Replacements in a minibinder against a YceI-like protein

The surface covered by the binder consisted of several beta strands, their neighbouring loops and helical segments, including one near the N-terminus. It belonged to a lipid/polyisoprenoid-binding YceI-like domain-containing protein from Bacteroidota, and the binder was a helical miniprotein of 68 residues.

Target sequence: MKKALILSILLIGLWTSAQAQGKFFTRDGYISFFSHTDVEDIDAHNRKVASVLDAQSGQLEFAVLMRAFEFKKALMQEHFNENYVESTKHPKAQFKGKILNLASVDFGTDGTYPVAIEGELTIKGVTKPLRTQGTIIVKGGIPHGKAEFTVLPSDYNIQIPALVRKNIAEEIQVKVDMAYQPLTN

Starting binder sequence: EKDDDDEILRELMAELFEEGGPFFTIDDVLELLVAVQFNDDNDDDDDDEDDVEEKLIKAFEKIIKRKQ

All structures and all gains or losses in binding were computed, and none was checked by experiment. Each round applied replacements to the best design so far, beginning with a binder that could not be placed reliably on the target.

Round 1 made R10K in the binder's first helix, and predicted binding was unchanged. The replacement kept the positive charge, and neither version had a dependable position from which to read contacts. It was not kept.

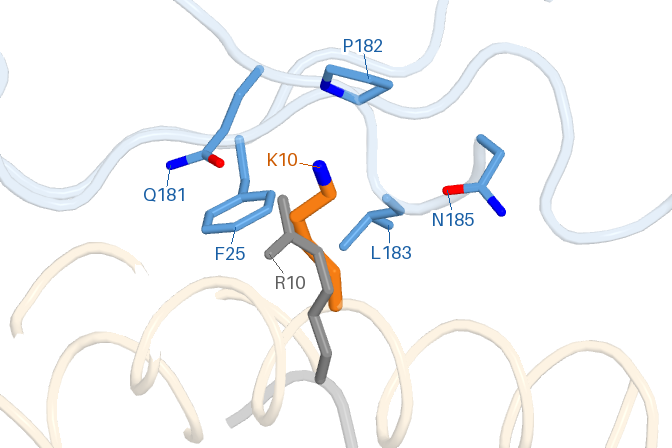
R10K, with the old side chain in gray, the new one in orange, and target residues including F25, Q181 and L183 in blue. The close-ups each come from a single predicted structure, whose polar contacts are dashed; the discussion ignores those that don't recur across predictions.

Round 2 tried R10K+Q37M, which was predicted to be tolerated, without a gain. Methionine made position 37 in the second helix less polar, but the binder's placement stayed uncertain, and the starting design was retained.

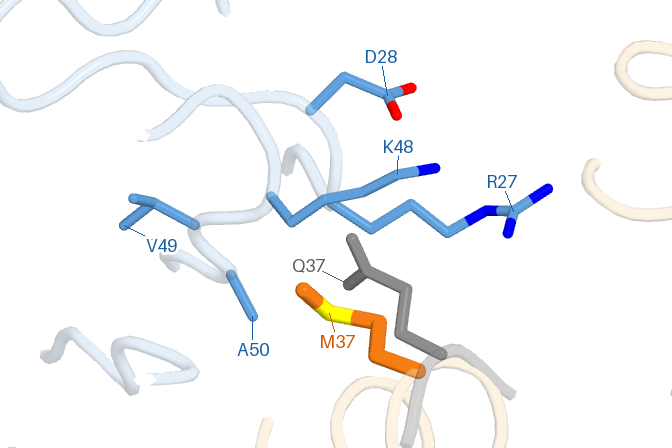
Q37M beside target R27, K48 and A50.

In round 3, I26L+L30Q+Q37S reduced predicted binding. All three lay in the second helix, and without a reliable complex the contacts could not explain the loss.

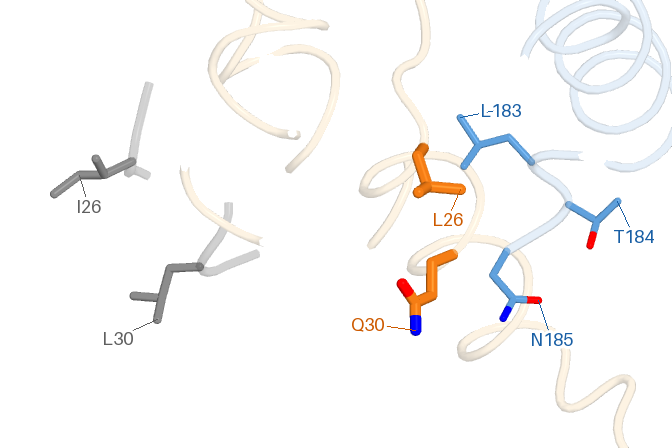
I26L+L30Q near target L183, T184 and N185, with the old binder superimposed on the new pose.

Round 4 introduced V34I, and predicted binding improved. The binder now had a credible position, with I34 of the second helix resting against target A63 and K92. Isoleucine is one carbon larger than valine and may have better filled the space between the alanine and the lysine's hydrocarbon stem. This became the best design so far.

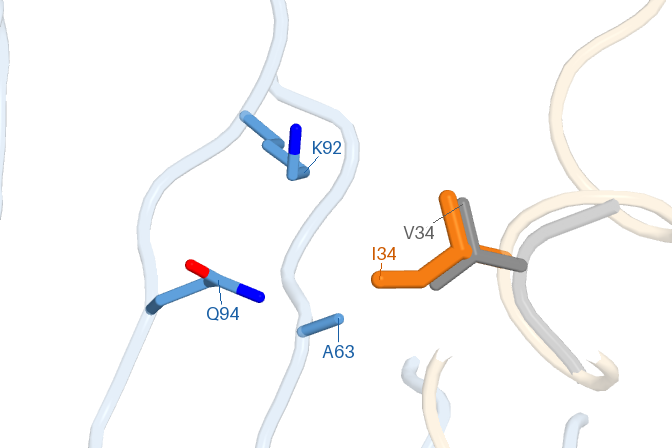
V34I with target A63, K92 and Q94.

L33E, in round 5, was predicted to be severely damaging. Binder L33, in the second helix, had lain against target strand residues F25 and A50, whereas the variant could not be placed with confidence. Burying a carboxylate against these nonpolar side chains would probably strip it of water with little in return.

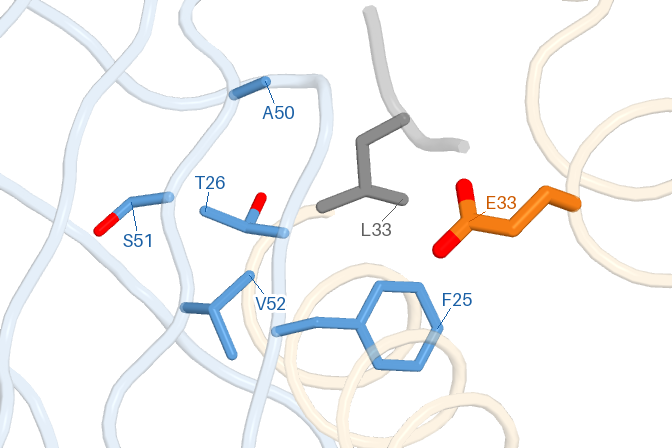
L33E near target F25, A50 and V52, with the variant superimposed on the earlier design's pose.

Round 6 combined K2L+G21F+F38W and reduced predicted binding. Binder K2 had formed a salt bridge with target D28, binder F38 had touched target L65, and the binder's loop residue G21 had no consistent partner. The variant had no reliable placement. The missing charge or the added bulk could have been responsible.

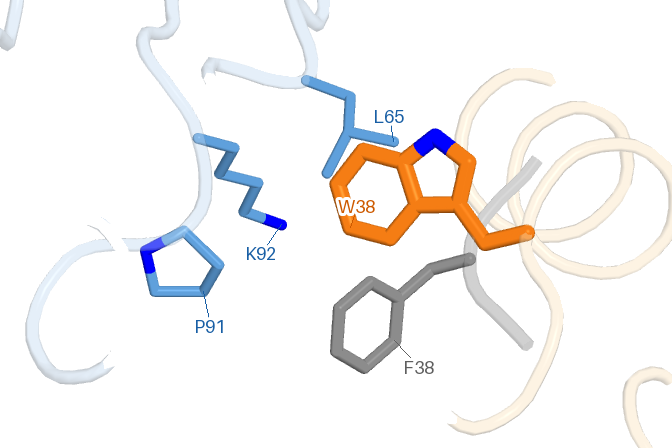
F38W beside target L65, P91 and K92.

With E18I+L33M+F38H in round 7, predicted binding was also reduced. Binder E18 had only grazed target T16, while binder L33 and F38 had made nonpolar contacts. Disturbing those seemed the likelier cause, but the variant's position was too uncertain to tell.

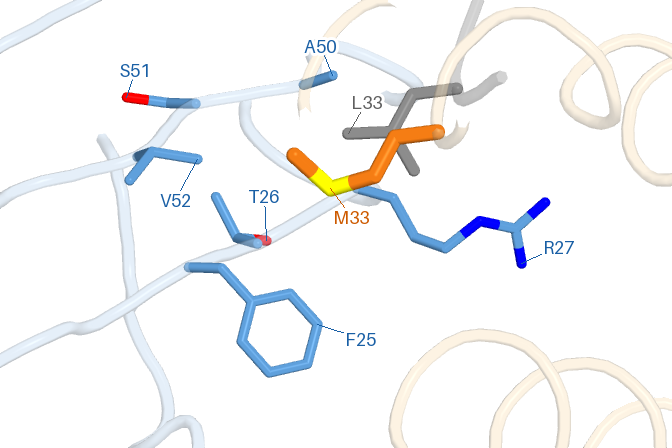
L33M with target F25, R27 and A50.

Round 8 tested D27S+L33E, and predicted binding was greatly reduced. Binder D27 had paired with target K96 while lying near the like-charged target E61. No dependable complex remained, and since L33E alone had caused a large loss, the effect of D27S was unknown.

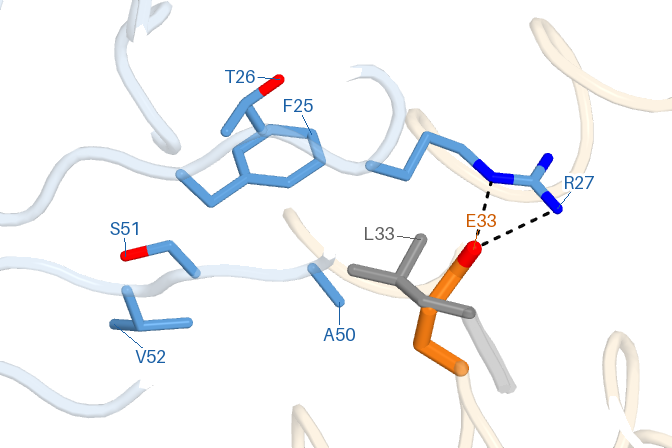
L33E among target F25, R27, A50 and V52.

In round 9, L9E+A14V+G21Y was predicted to be strongly damaging. In the first helix, binder L9 had brushed target F25 and R27, and binder A14 had brushed target T184. Such light contacts did not readily explain the loss of a defined complex, although a new charge near target F25 may have contributed.

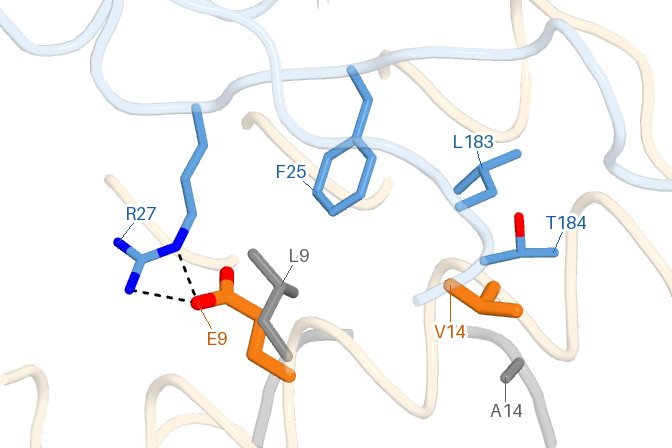
L9E+A14V with target F25, R27, L183 and T184.

Round 10 made L33Y, which sharply reduced predicted binding. The leucine's fit against target F25 and A50 gave way to an uncertain placement. Tyrosine is uncharged but bulky and carries a hydroxyl, suggesting that this site was selective about shape as well as charge. The V34I design remained the best so far.

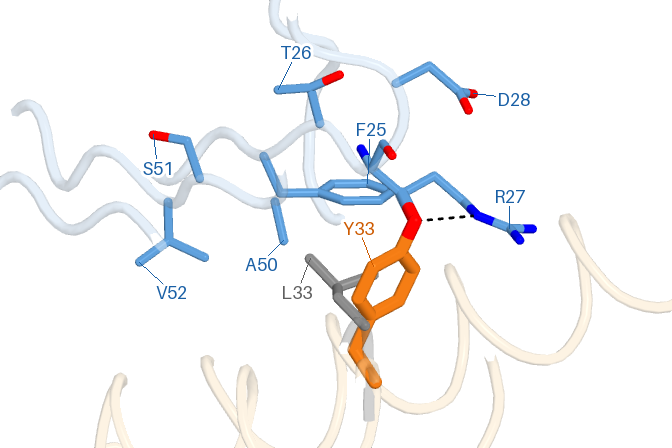
L33Y beside target F25, R27, A50 and V52.

Round 11 brought R10K+F38E+D41F, a set predicted to be advantageous. Binder K10 kept the arginine's contact with target F25 and hydrogen bond to Q181, but gave up its contacts with target P182, L183 and N185. At binder position 38, packing against target L65 was exchanged for a salt bridge with target K92. Binder D41 had lacked a steady partner, whereas F41 lay against target L65, R67 and A68. Binder Q37 also met target L65 and moved its hydrogen bond from the backbone of target R27 to that of A63.

The second helix thus kept target L65 covered while adding a charge pair, a plausible source of the gain, though no replacement could be credited alone. All three were carried forward.

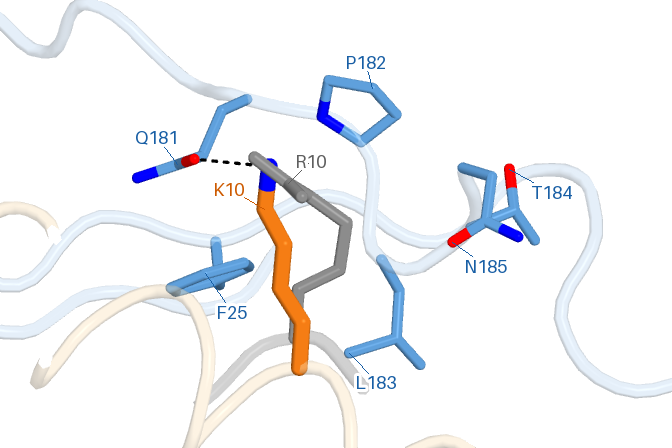
R10K with target F25, Q181, P182, L183 and N185.

In round 12, F17Q+I26V improved predicted binding. Binder F17, in the first helix, had contacted target Q19, K23 and L183, while Q17 met target T16 and A20. The smaller V26 kept the second helix's contacts with target V52, D54, Q59 and E61 but no longer reached K23. The backbone of binder F24 gained a hydrogen bond to that lysine, perhaps because the smaller side chains let the loop settle closer. Both replacements were kept.

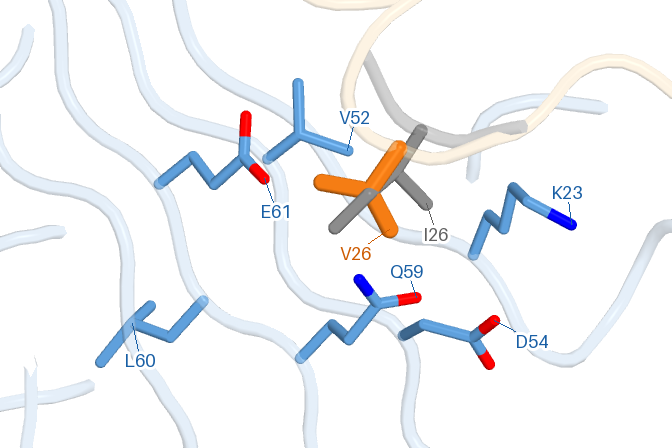
I26V near target K23, V52, D54, Q59 and E61.

D6T+D27S+L33E, in round 13, was predicted to be highly damaging. Binder D6 had touched target F25, formed a salt bridge with R27 and hydrogen-bonded to Q181. Losing that acid and binder D27 may have added to the harm, but L33E could by itself account for the unreliable placement.

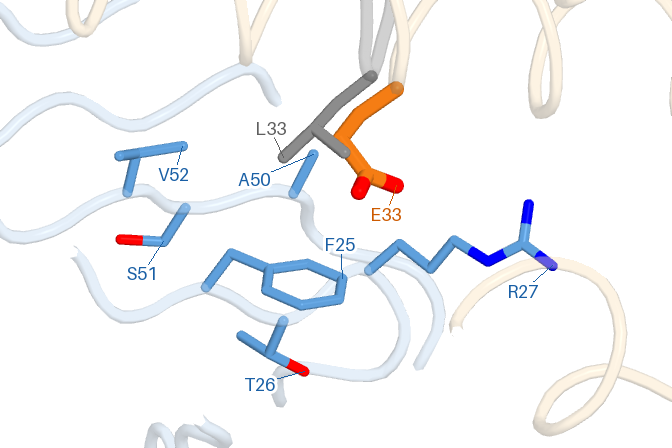
L33E alongside target F25, R27 and A50.

Round 14 tried L33I+V36A, and predicted binding was reduced. Binder I33 still met target F25, R27 and A50, as the leucine had, but A36 only skimmed target R27, against which the valine had rested. Hydrogen bonds from binder D6 and Q37 were also lost. Altered branching, a shorter side chain or both may have loosened the fit.

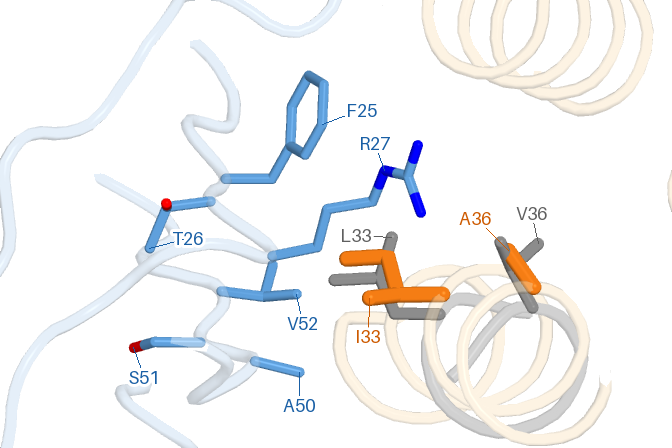
L33I+V36A with target F25, R27 and A50.

In round 15, T25E+L30F was predicted to be damaging. Binder loop position 25 lost a faint contact with target K23. Binder L30 had sat against target A50, V52, F62 and A63, and F30 traded A50 for E61. Some contacts appeared nearby, but binder F24 lost its backbone hydrogen bond to target K23, and binder D5 its salt bridge with target R27. The larger ring may have shifted the binder, although its effect was not isolated.

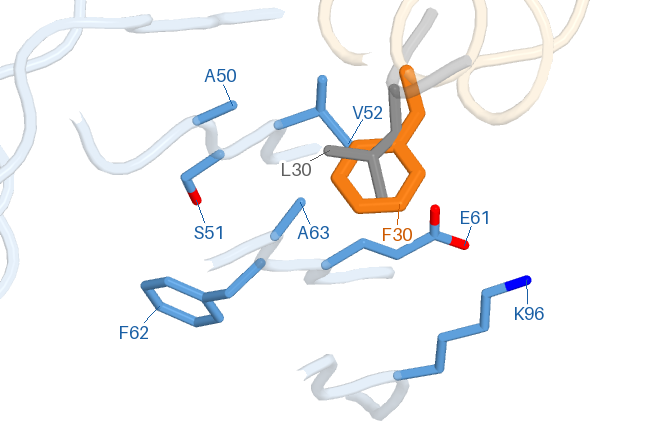
L30F among target A50, V52, E61, F62 and A63.

Round 16 applied L33E alone, and predicted binding was again greatly reduced. With the leucine's contacts to target F25, R27 and A50 removed, no trustworthy complex emerged. Gains elsewhere had apparently not made this position dispensable.

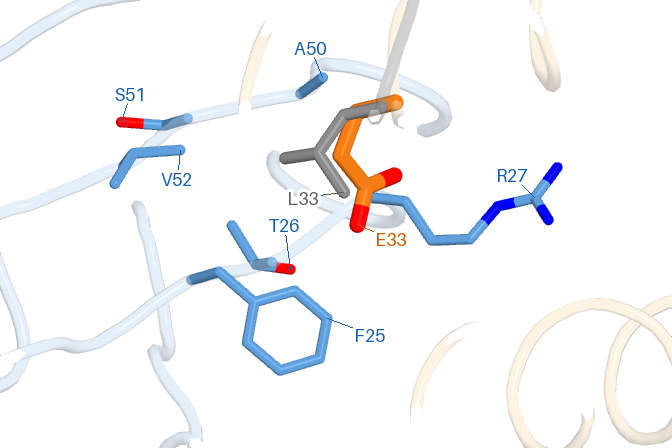
L33E near target F25, R27, A50 and V52.

Round 17 repeated D27S+L33E, which was predicted to be severely damaging. It removed the acid paired with target K96 and the leucine over target F25 and A50, leaving the placement unresolved. The round 12 design stayed the best so far.

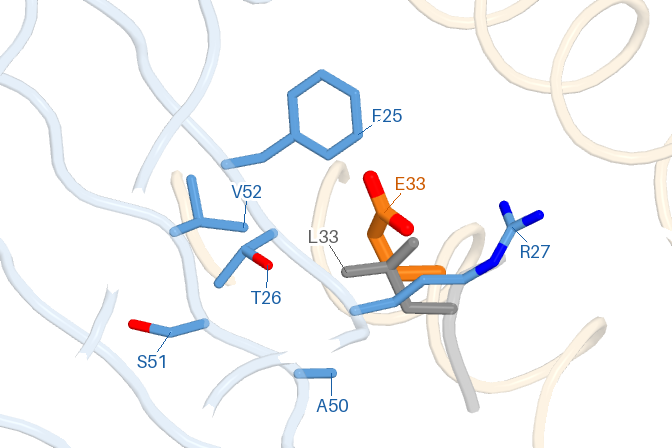
L33E with target F25, T26, R27 and A50.

In round 18, D5A+A14I+Q37M greatly improved predicted binding. Binder Q37 had hydrogen-bonded to the backbone of target K48 and A63 and touched L65, while M37 lay across target A50, A63 and L65. Binder A5 only grazed target R27, the aspartate's former salt-bridge partner, and position 14 had no steady contact before or after. Elsewhere, binder L12 gained contact with target I6, and binder E19 with target L7 and L10.

A flexible, nonpolar methionine plausibly suited its alanine and leucine neighbours. However, Q37M was never tested alone and had brought no gain alongside R10K in round 2, so any benefit may have depended on the surrounding interface. All three replacements were kept.

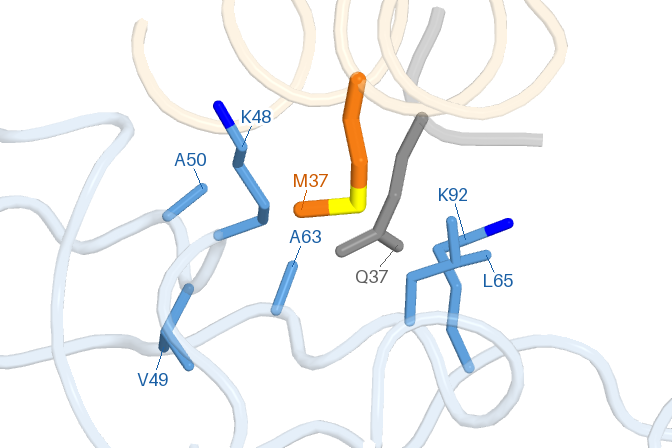
Q37M beside target K48, A50, A63 and L65.

The round 18 design was the best overall, with predicted binding far better than at the start. It carried D5A+R10K+A14I+F17Q+I26V+V34I+Q37M+F38E+D41F.

Final binder sequence: EKDDADEILKELMIELQEEGGPFFTVDDVLELLIAVMENDFNDDDDDDEDDVEEKLIKAFEKIIKRKQ

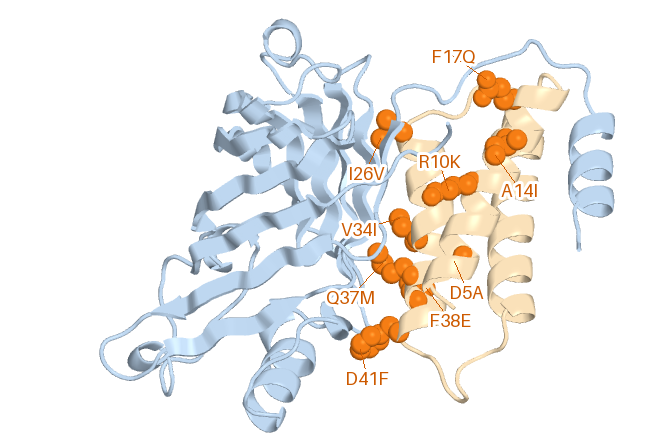
The whole final complex, with the target in pale blue, the binder in pale orange and side chains that differ from the start as orange spheres.

The predictions favored a binder whose second helix laid a nonpolar face across target F25, A50, V52, A63 and L65, using V26, L30, L33, I34, M37 and F41. The clearest evidence was for leucine at 33 and isoleucine at 34, since the other choices were judged only in combinations. Around that face, binder K2, D6, D27 and E38 paired with target D28, R27, K96 and K92, respectively. The first helix also covered target F25, while the third, which was never varied, met target L5, I9 and W15.

Above all, the predictions favored avoiding glutamate or tyrosine at binder position 33. More tentatively, they argued against an aromatic ring at 30, a smaller side chain at 36 and an acid at 9. The preferred pattern was closely fitting, mostly aliphatic side chains in the centre, with complementary charges at the rim.